Substitutions in a minibinder against the PLEKHH3 MyTH4 domain

The target is the MyTH4 domain of rat pleckstrin homology domain-containing family H member 3.

Target sequence: HTSSALYAPLLPLPYEVSAPGPGYAPLREEAVRLFLALQALEGARRPGPLMQGVLQTCRDLPALQDELFLQLAKQTSGPAGPPGLPATQDPAALRYWQLLTCMSCTFRPGGAVRGHLLGHLERTEQALPDSELAEYARFIRKALGRTRGRELVPSLAEISALS

Starting binder sequence: GMTLRELRDEIMDNPDAFTTAELERLYEAVTEIKRALRRSGGSKKDRVRVVAASFVIYSALEERRHRERRR

Folding the sequences together gives this model.
């Protein structure tokens, strides 16, 4: 079952006539592929390799990092329902939290995106104190406090450690 | 003593303060805690605390190994 929702970038992406790097399509096409990979994560039989592929694309195409941070903030905020209702703790939701954790340990979001993320994380901790999600939010906030990210994306073994 | 969260944060903030042998021993200890929580049916939040610590320790080891290969 595939979502029929049309993808639109949450942030303006730089216009590019040619591919941004070896083995990649133009930036907007790669953004669509990342969005589809996020949708595929919900039902993936092997979520680790899928997460790593997304992380590597963000390493190779830095312009997509902030877009992915915002998409993950949206996916970890729960469904578009009544205000104050927390996101479900089903396995699919946890996969988005795990990927957000990896992104936050690896990359540094831009200033406005960082502020949005910190607000989202604070709201999660306040809405769901002593919960599994609050523990993720607290850890991600600690990770975002570091000045530098990482040169390499997490290995499959590192991603597996989150499980 | 130091909580698991505090230990995790110490390693994250200053991984070079720990030797490779220390990180490996800590990883083994955290792995045993993870196994114990699985056997006891421990809370999901406790499991996240343990897996976050496991991730940080393993990442410190991987980053160190990567750095050493470049030298």
């Amino acid at each position: 079952h595939t979502s029929s929702a049309l993808y639109a970038p949450l942030l303006p992406l730089p216009y590019e006539v040619s591919a941004p790097g070896p083995g990649y399509a133009p930036l907007r096409e790669e953004a669509v592929r990342l969005f589809l990979a996020l949708q595929a994560l919900e039902g993936a039989r092997r979520p680790g390799p899928l997460m790593q592929g997304v992380l590597q694309t963000c390493r190779d195409l830095p312009a997509l990092q902030d877009e992915l941070f915002l998409q993950l903030a949206k996916q970890t905020s729960g469904p578009a329902g009544p205000p104050g209702l927390p996101a479900t703790q089903d396995p699919a939701a946890l996969r988005y939290w795990q990927l957000l954790t990896c992104m936050s340990c690896t990359f540094r979001p831009g200033g406005a995106v960082r502020g949005h993320l910190l607000g989202h994380l604070e709201r999660t901790e306040q809405a769901l104190p002593d919960s599994e999600l609050a523990e993720y939010a607290r850890f991600i906030r600690k990770a975002l406090g570091r000045t530098r990210g990482r040169e390499l994306v997490p290995s499959l073994a590192e991603i597996s450690a989150l499980s | 003593g130091m909580t698991l969260r505090e230990l995790r944060d110490e390693i994250m903030d200053n991984p070079d303060a720990f030797t490779t042998a220390e990180l490996e021993r800590l990883y083994e200890a955290v792995t045993e805690i993870k196994r114990a929580l699985r056997r006891s049916g421990g809370s999901k939040k406790d499991r996240v605390r343990v897996v976050a610590a496991s991730f940080v320790i393993y990442s410190a080891l991987e980053e160190r190994r990567h750095r050493e290969r470049r030298r």

All structures and binding effects described here are computational predictions, not measurements.

The first candidate carries Ala52Phe and Phe55Val in binder helix 3, and the predicted verdict is neutral for binding. Phe55 originally rests against target Cys102, Cys105, Phe139, Pro154, Glu158 and Leu162, whereas valine reaches only Ala161 and Leu162. The new Phe52 covers target Tyr136, Phe139 and Leu162, so one ring may compensate for the other here. The starting design remains the parent, the design on which the next candidate is built.

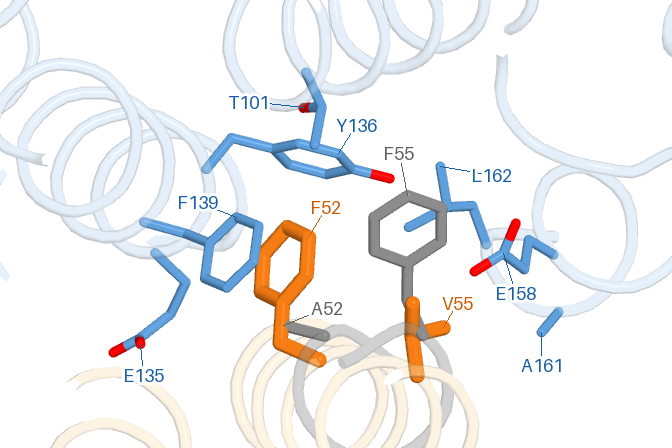
Phe55Val and Ala52Phe near target Tyr136, Phe139 and Leu162, with old side chains gray, new ones orange and target residues blue. Throughout, dashed lines are the polar contacts of just the one model drawn; some don't hold up in repeat predictions, and the text doesn't count them.

In silico, Val48Ile, Phe55Ser and Arg70His together should sharply lower affinity for the target. No reliable bound arrangement emerges, so the new contacts are unknown. In the parent, Val48 lies against target Glu132, Glu135 and Tyr136, and Arg70 pairs with target Glu151. Replacing Phe55 with a small polar residue on a largely nonpolar patch is a plausible cause, though it is not isolated. The parent is kept.

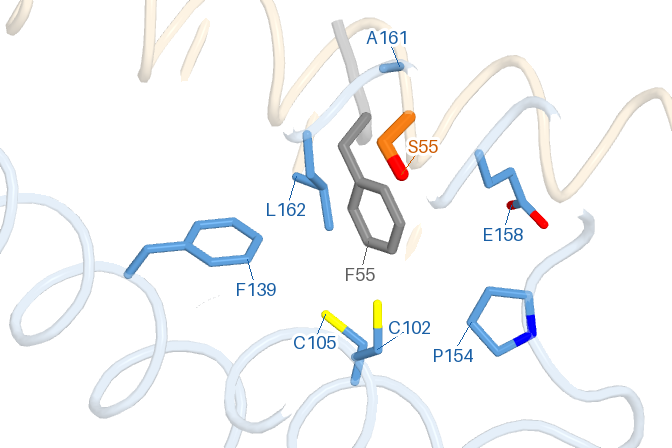
Phe55Ser beside target Cys102, Cys105, Phe139 and Leu162.

With Val48Trp and Val51Lys installed in helix 3, the candidate is predicted to be an equivalent binder. Trp48 leaves target Glu132 and reaches Phe139 and Leu162, while Lys51 stays on target Leu162 and adds a hydrogen bond to the Ser163 backbone. Losses may offset these gains: binder Phe55 comes off target Phe139, and binder Arg5 loses its salt bridge to target Glu135. Neither substitution is retained.

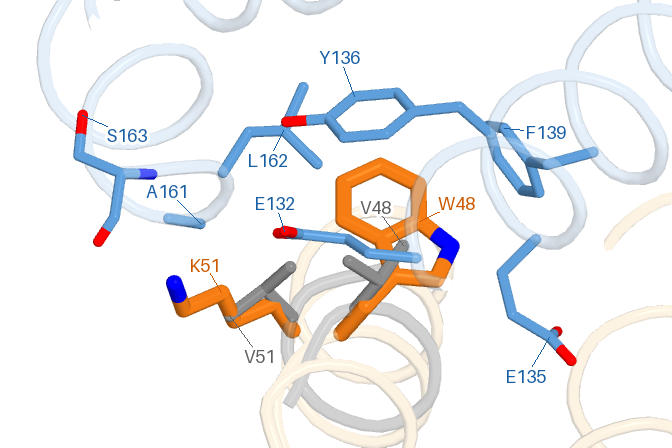
Val48Trp and Val51Lys with target Tyr136, Phe139, Leu162 and Ser163.

Val51Ser and His66Tyr, both in helix 3, strengthen predicted binding to the target. Ser51 touches target Leu162 as valine did. Tyr66 keeps the histidine's contact with target Leu152 and adds a hydrogen bond to Glu151, whose carboxylate suits a hydroxyl donor. Elsewhere, binder Met12 gains a backbone hydrogen bond to target Arg146, while binder Arg49 loses its salt bridge to target Glu135. The new hydrogen bonds may explain the gain, but neither substitution can be credited alone. This candidate becomes the parent.

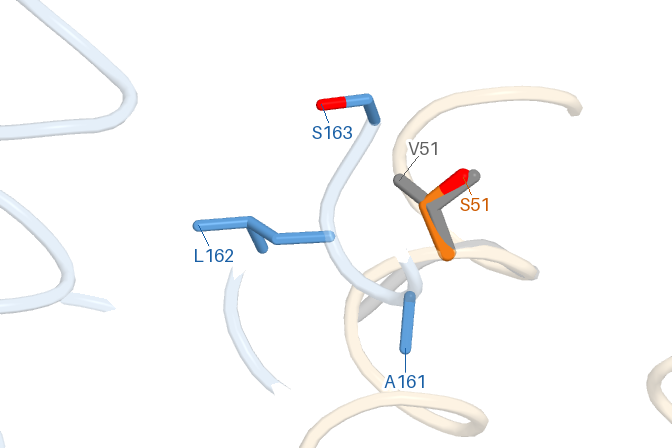
Val51Ser next to target Ala161, Leu162 and Ser163.

For Met2Leu with Lys45Ala, the computed verdict is neutral. Binder position 2 sits in a loop and makes no lasting target contact with either side chain. In helix 3, Lys45 lies along target Asp130, Ser131 and Glu135, and alanine keeps only Ser131. Binder Arg49 regains its salt bridge to Glu135, perhaps making up the difference. The parent is unchanged.

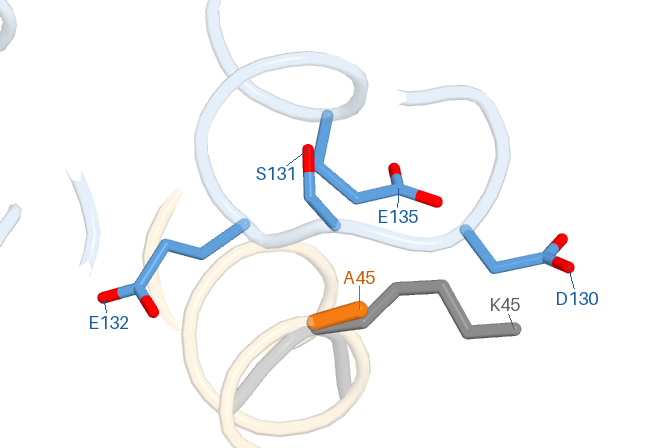
Lys45Ala opposite target Asp130, Ser131, Glu132 and Glu135.

In silico, Lys45Ala with Ser51Leu should not appreciably alter affinity. Ala45 only grazes the acidic stretch that lysine covered, and the Arg49 salt bridge again returns. Leu51 extends from target Leu162 to Ser163, while binder Lys34 loses a hydrogen bond to the backbone of target Ala161. Extra nonpolar bulk at position 51 brings no evident benefit in this pairing, and the parent stands.

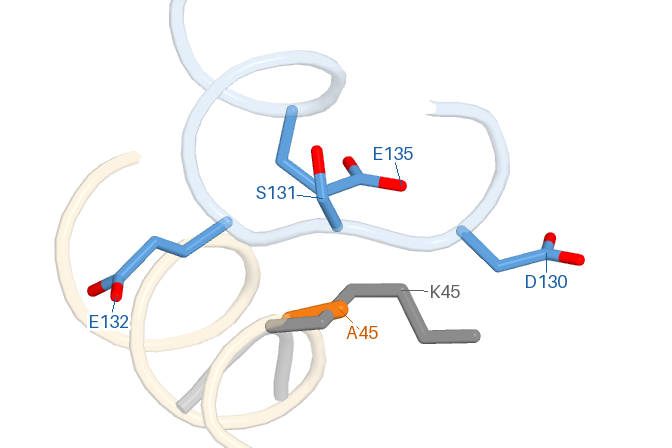
Lys45Ala with target Asp130 through Glu132, and Glu135.

With Met12Phe in helix 1 and Glu28Ala in helix 2, the candidate is expected to be a slightly superior binder. Phe12 preserves the methionine's packing against target Phe139, Ala143 and Arg146 and adds Cys105 and Lys142, although binder Phe55 slips off target Pro154. Binder position 28 has no persistent target contact before or after. Broader coverage by the ring is therefore the likelier explanation, though it is not tested alone. Both substitutions are carried forward.

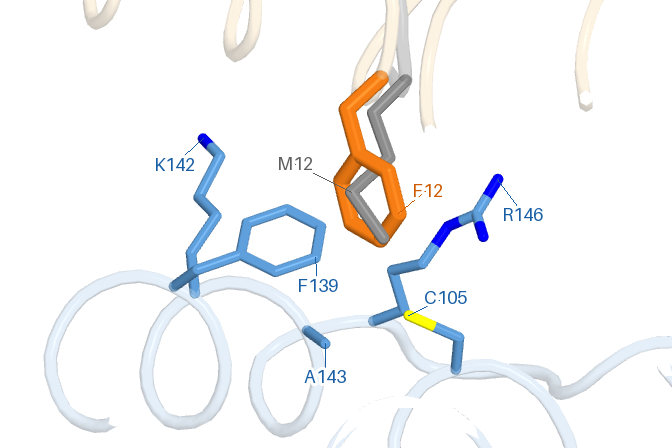
Met12Phe among target Cys105, Phe139, Lys142, Ala143 and Arg146.

Lys45Ala, Ala52Phe and Phe55Val in the binder greatly weaken modelled binding. Phe52 fills in against target Thr101, Tyr136, Phe139 and Leu162, but Val55 gives up target Cys105 and Phe139, and Ala45 hardly reaches the acidic stretch. Binder Ser51 also leaves target Leu162. The same ring relocation is neutral in the starting design, and Lys45Ala appears in neutral candidates, so the cost seems to depend on the combination or on the changed parent. The candidate is dropped.

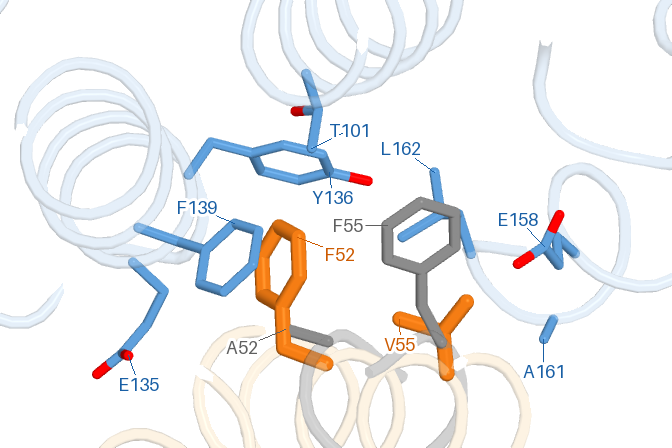
Phe55Val and Ala52Phe with target Thr101, Tyr136, Phe139 and Leu162.

For Lys44His with Ser59Thr in helix 3, the predicted verdict is destabilizing for binding. His44 rests on target Glu132 as lysine did, and Thr59 keeps the serine's hydrogen bond to target Glu158 while adding packing there. Binder Arg38 loses a hydrogen bond to the backbone of target Ser163, but that also happens in a neutral candidate. The contacts do not clearly explain the decline, and the parent is kept.

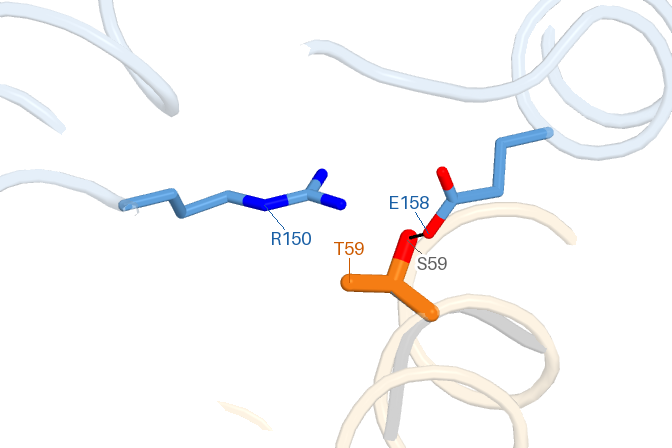
Ser59Thr beside target Arg150 and Glu158.

In silico, Lys44Pro and Tyr58Trp in helix 3 should leave affinity about where it is. Pro44 still meets target Glu132, and Trp58 covers target Ala157 and Glu158 just as tyrosine did. The larger ring finds no new partner, which may be why nothing is gained. Neither substitution is adopted.

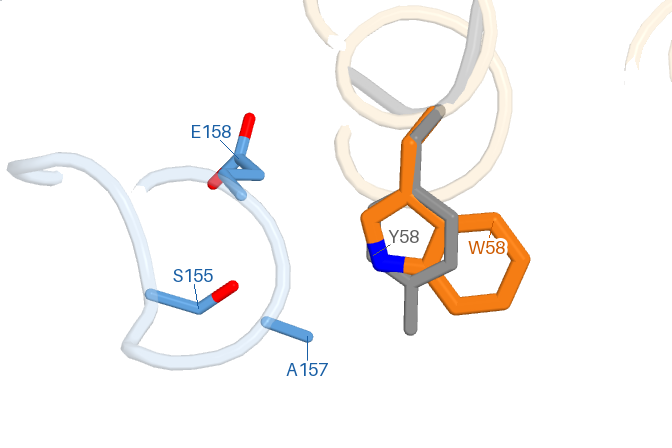
Tyr58Trp near target Ser155, Ala157 and Glu158.

With Ala52Phe and Ser59Glu installed, the candidate is predicted to be an inferior binder. Where alanine made only glancing contact, Phe52 presses against target Glu135, Tyr136, Phe139 and Leu162. Glu59 trades the hydrogen bond to target Glu158 for salt bridges with Arg146 and Arg150. Meanwhile, binder Arg5 disengages from target Glu135 and Arg138, suggesting that the new contacts come at the expense of helix 1. The parent remains.

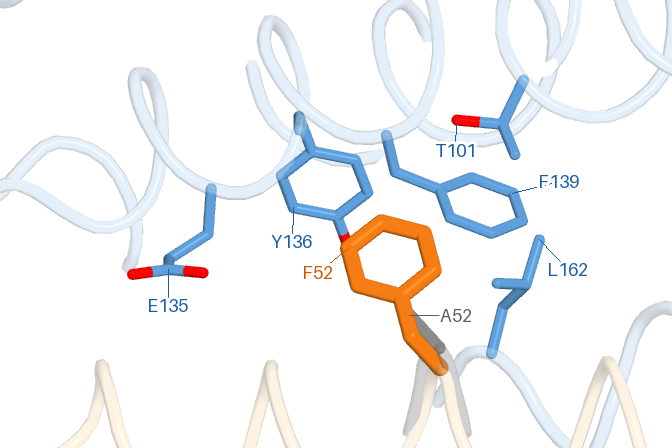
Ala52Phe among target Glu135, Tyr136, Phe139 and Leu162.

Arg49Lys, Phe55Val and Ser59Glu in helix 3 severely weaken predicted binding. Lys49 retains the arginine's contact with target Glu135. Val55 still touches target Phe139, Glu158 and Leu162 but no longer reaches Cys105. Glu59 again pairs with target Arg146 and Arg150, but sits close to the negative Glu158, the serine's former hydrogen bond partner. Lost aromatic packing and charge repulsion may both contribute. The candidate is set aside.

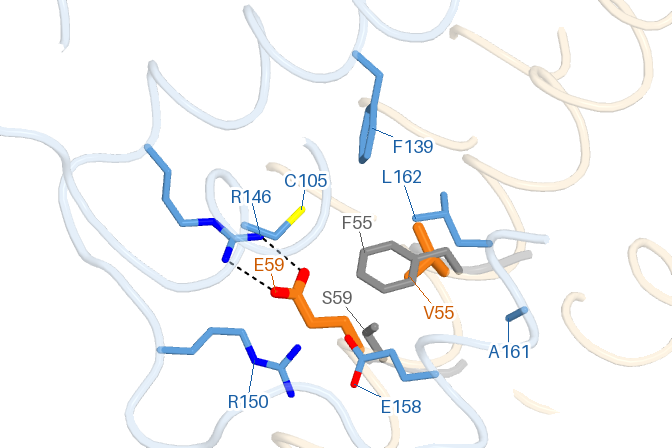
Phe55Val and Ser59Glu with target Cys105, Phe139, Arg146, Arg150 and Glu158.

For Ser59His with Arg70Asn, the computed verdict is neutral for binding. His59 keeps a hydrogen bond to target Glu158 and adds one to Arg150, so a larger polar residue seems able to fit. Asn70, near the binder's C-terminus, loses the salt bridge to target Glu151. The effects may cancel, and the parent is unchanged.

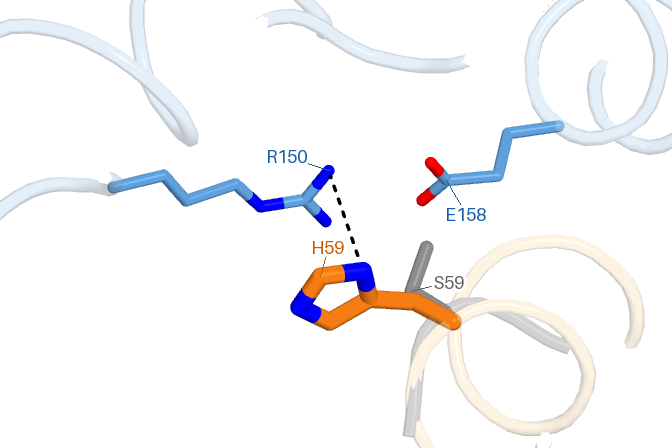
Ser59His near target Arg150 and Glu158.

In silico, Arg8Gln, Lys45Arg and Tyr66Ile together should raise affinity slightly. Arg45 adds target Glu132 to the lysine's contacts with Asp130, Ser131 and Glu135, spreading a broad positive group over an acidic surface. In helix 1, Gln8 only brushes target Phe139, where arginine packed. Ile66 loses the hydrogen bond to target Glu151 and most contact with Leu152. Salt bridges form from binder Asp9 to target Arg138 and from binder Arg49 to target Glu135. The gains may narrowly outweigh the losses, and all three substitutions are carried forward.

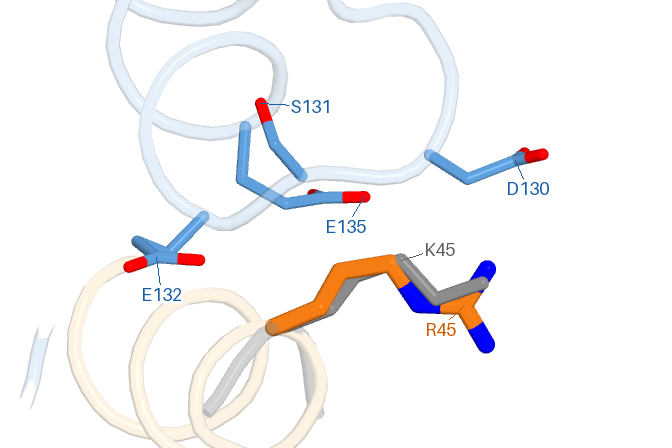
Lys45Arg facing target Asp130, Ser131, Glu132 and Glu135.

With Ala52Phe and Ser59Glu installed in this new parent, the candidate is expected to be an inferior binder. Phe52 turns the alanine's marginal contact into packing against target Thr101, Tyr136, Phe139 and Leu162. Glu59 bridges to target Arg146 and Arg150 but replaces the Glu158 hydrogen bond with a like-charge approach. Binder Arg5 and Asp9 lose their salt bridges to target Glu135 and Arg138, respectively, again suggesting a cost to helix 1. The parent is retained.

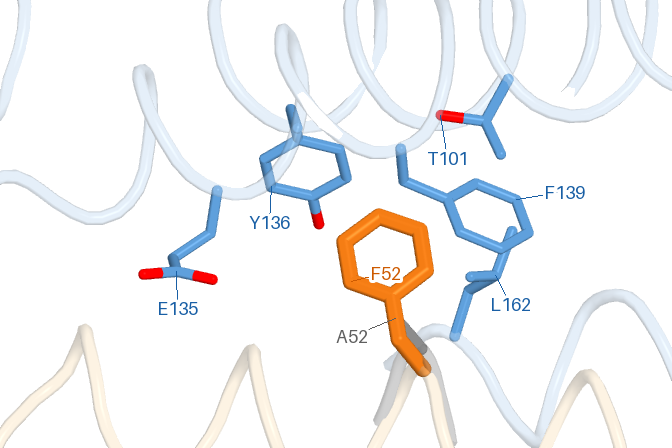
Ala52Phe beside target Thr101, Tyr136, Phe139 and Leu162.

The best design overall carries Arg8Gln, Met12Phe, Glu28Ala, Lys45Arg, Val51Ser and His66Ile. It is predicted to bind far better than the starting design, and its interface is modelled with confidence.

Final binder sequence: GMTLRELQDEIFDNPDAFTTAELERLYAAVTEIKRALRRSGGSKRDRVRVSAASFVIYSALEERRIRERRR

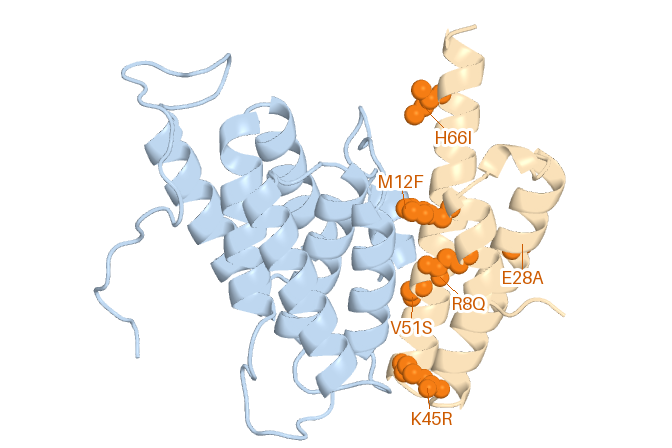
The whole final complex, with the target pale blue, the binder pale orange and side chains that differ from the start as orange spheres.

The predictions favor a binder with aromatic rings at positions 12 and 55, covering the target's nonpolar surface around Cys105, Phe139, Ala143 and Leu162, supported by binder Val48, Val56 and Tyr58. Around this core they favor complementary charges: basic residues at binder positions 5, 45 and 49 facing the target's acidic stretch from Asp130 to Glu135, and aspartates at 9 and 13 facing target Arg138 and Lys142. Binder position 59 appears suited by serine or histidine hydrogen bonding to target Glu158, and alanine suffices at 52. Binder positions 51 and 66 accept varied side chains.

The predictions discourage shrinking binder Phe55, which is tolerated only alongside Phe52 in the starting design. They also disfavor Ala52Phe paired with Ser59Glu, despite the added packing and salt bridges, and Lys44His paired with Ser59Thr. Because every candidate combines substitutions, these preferences for individual positions remain inferences.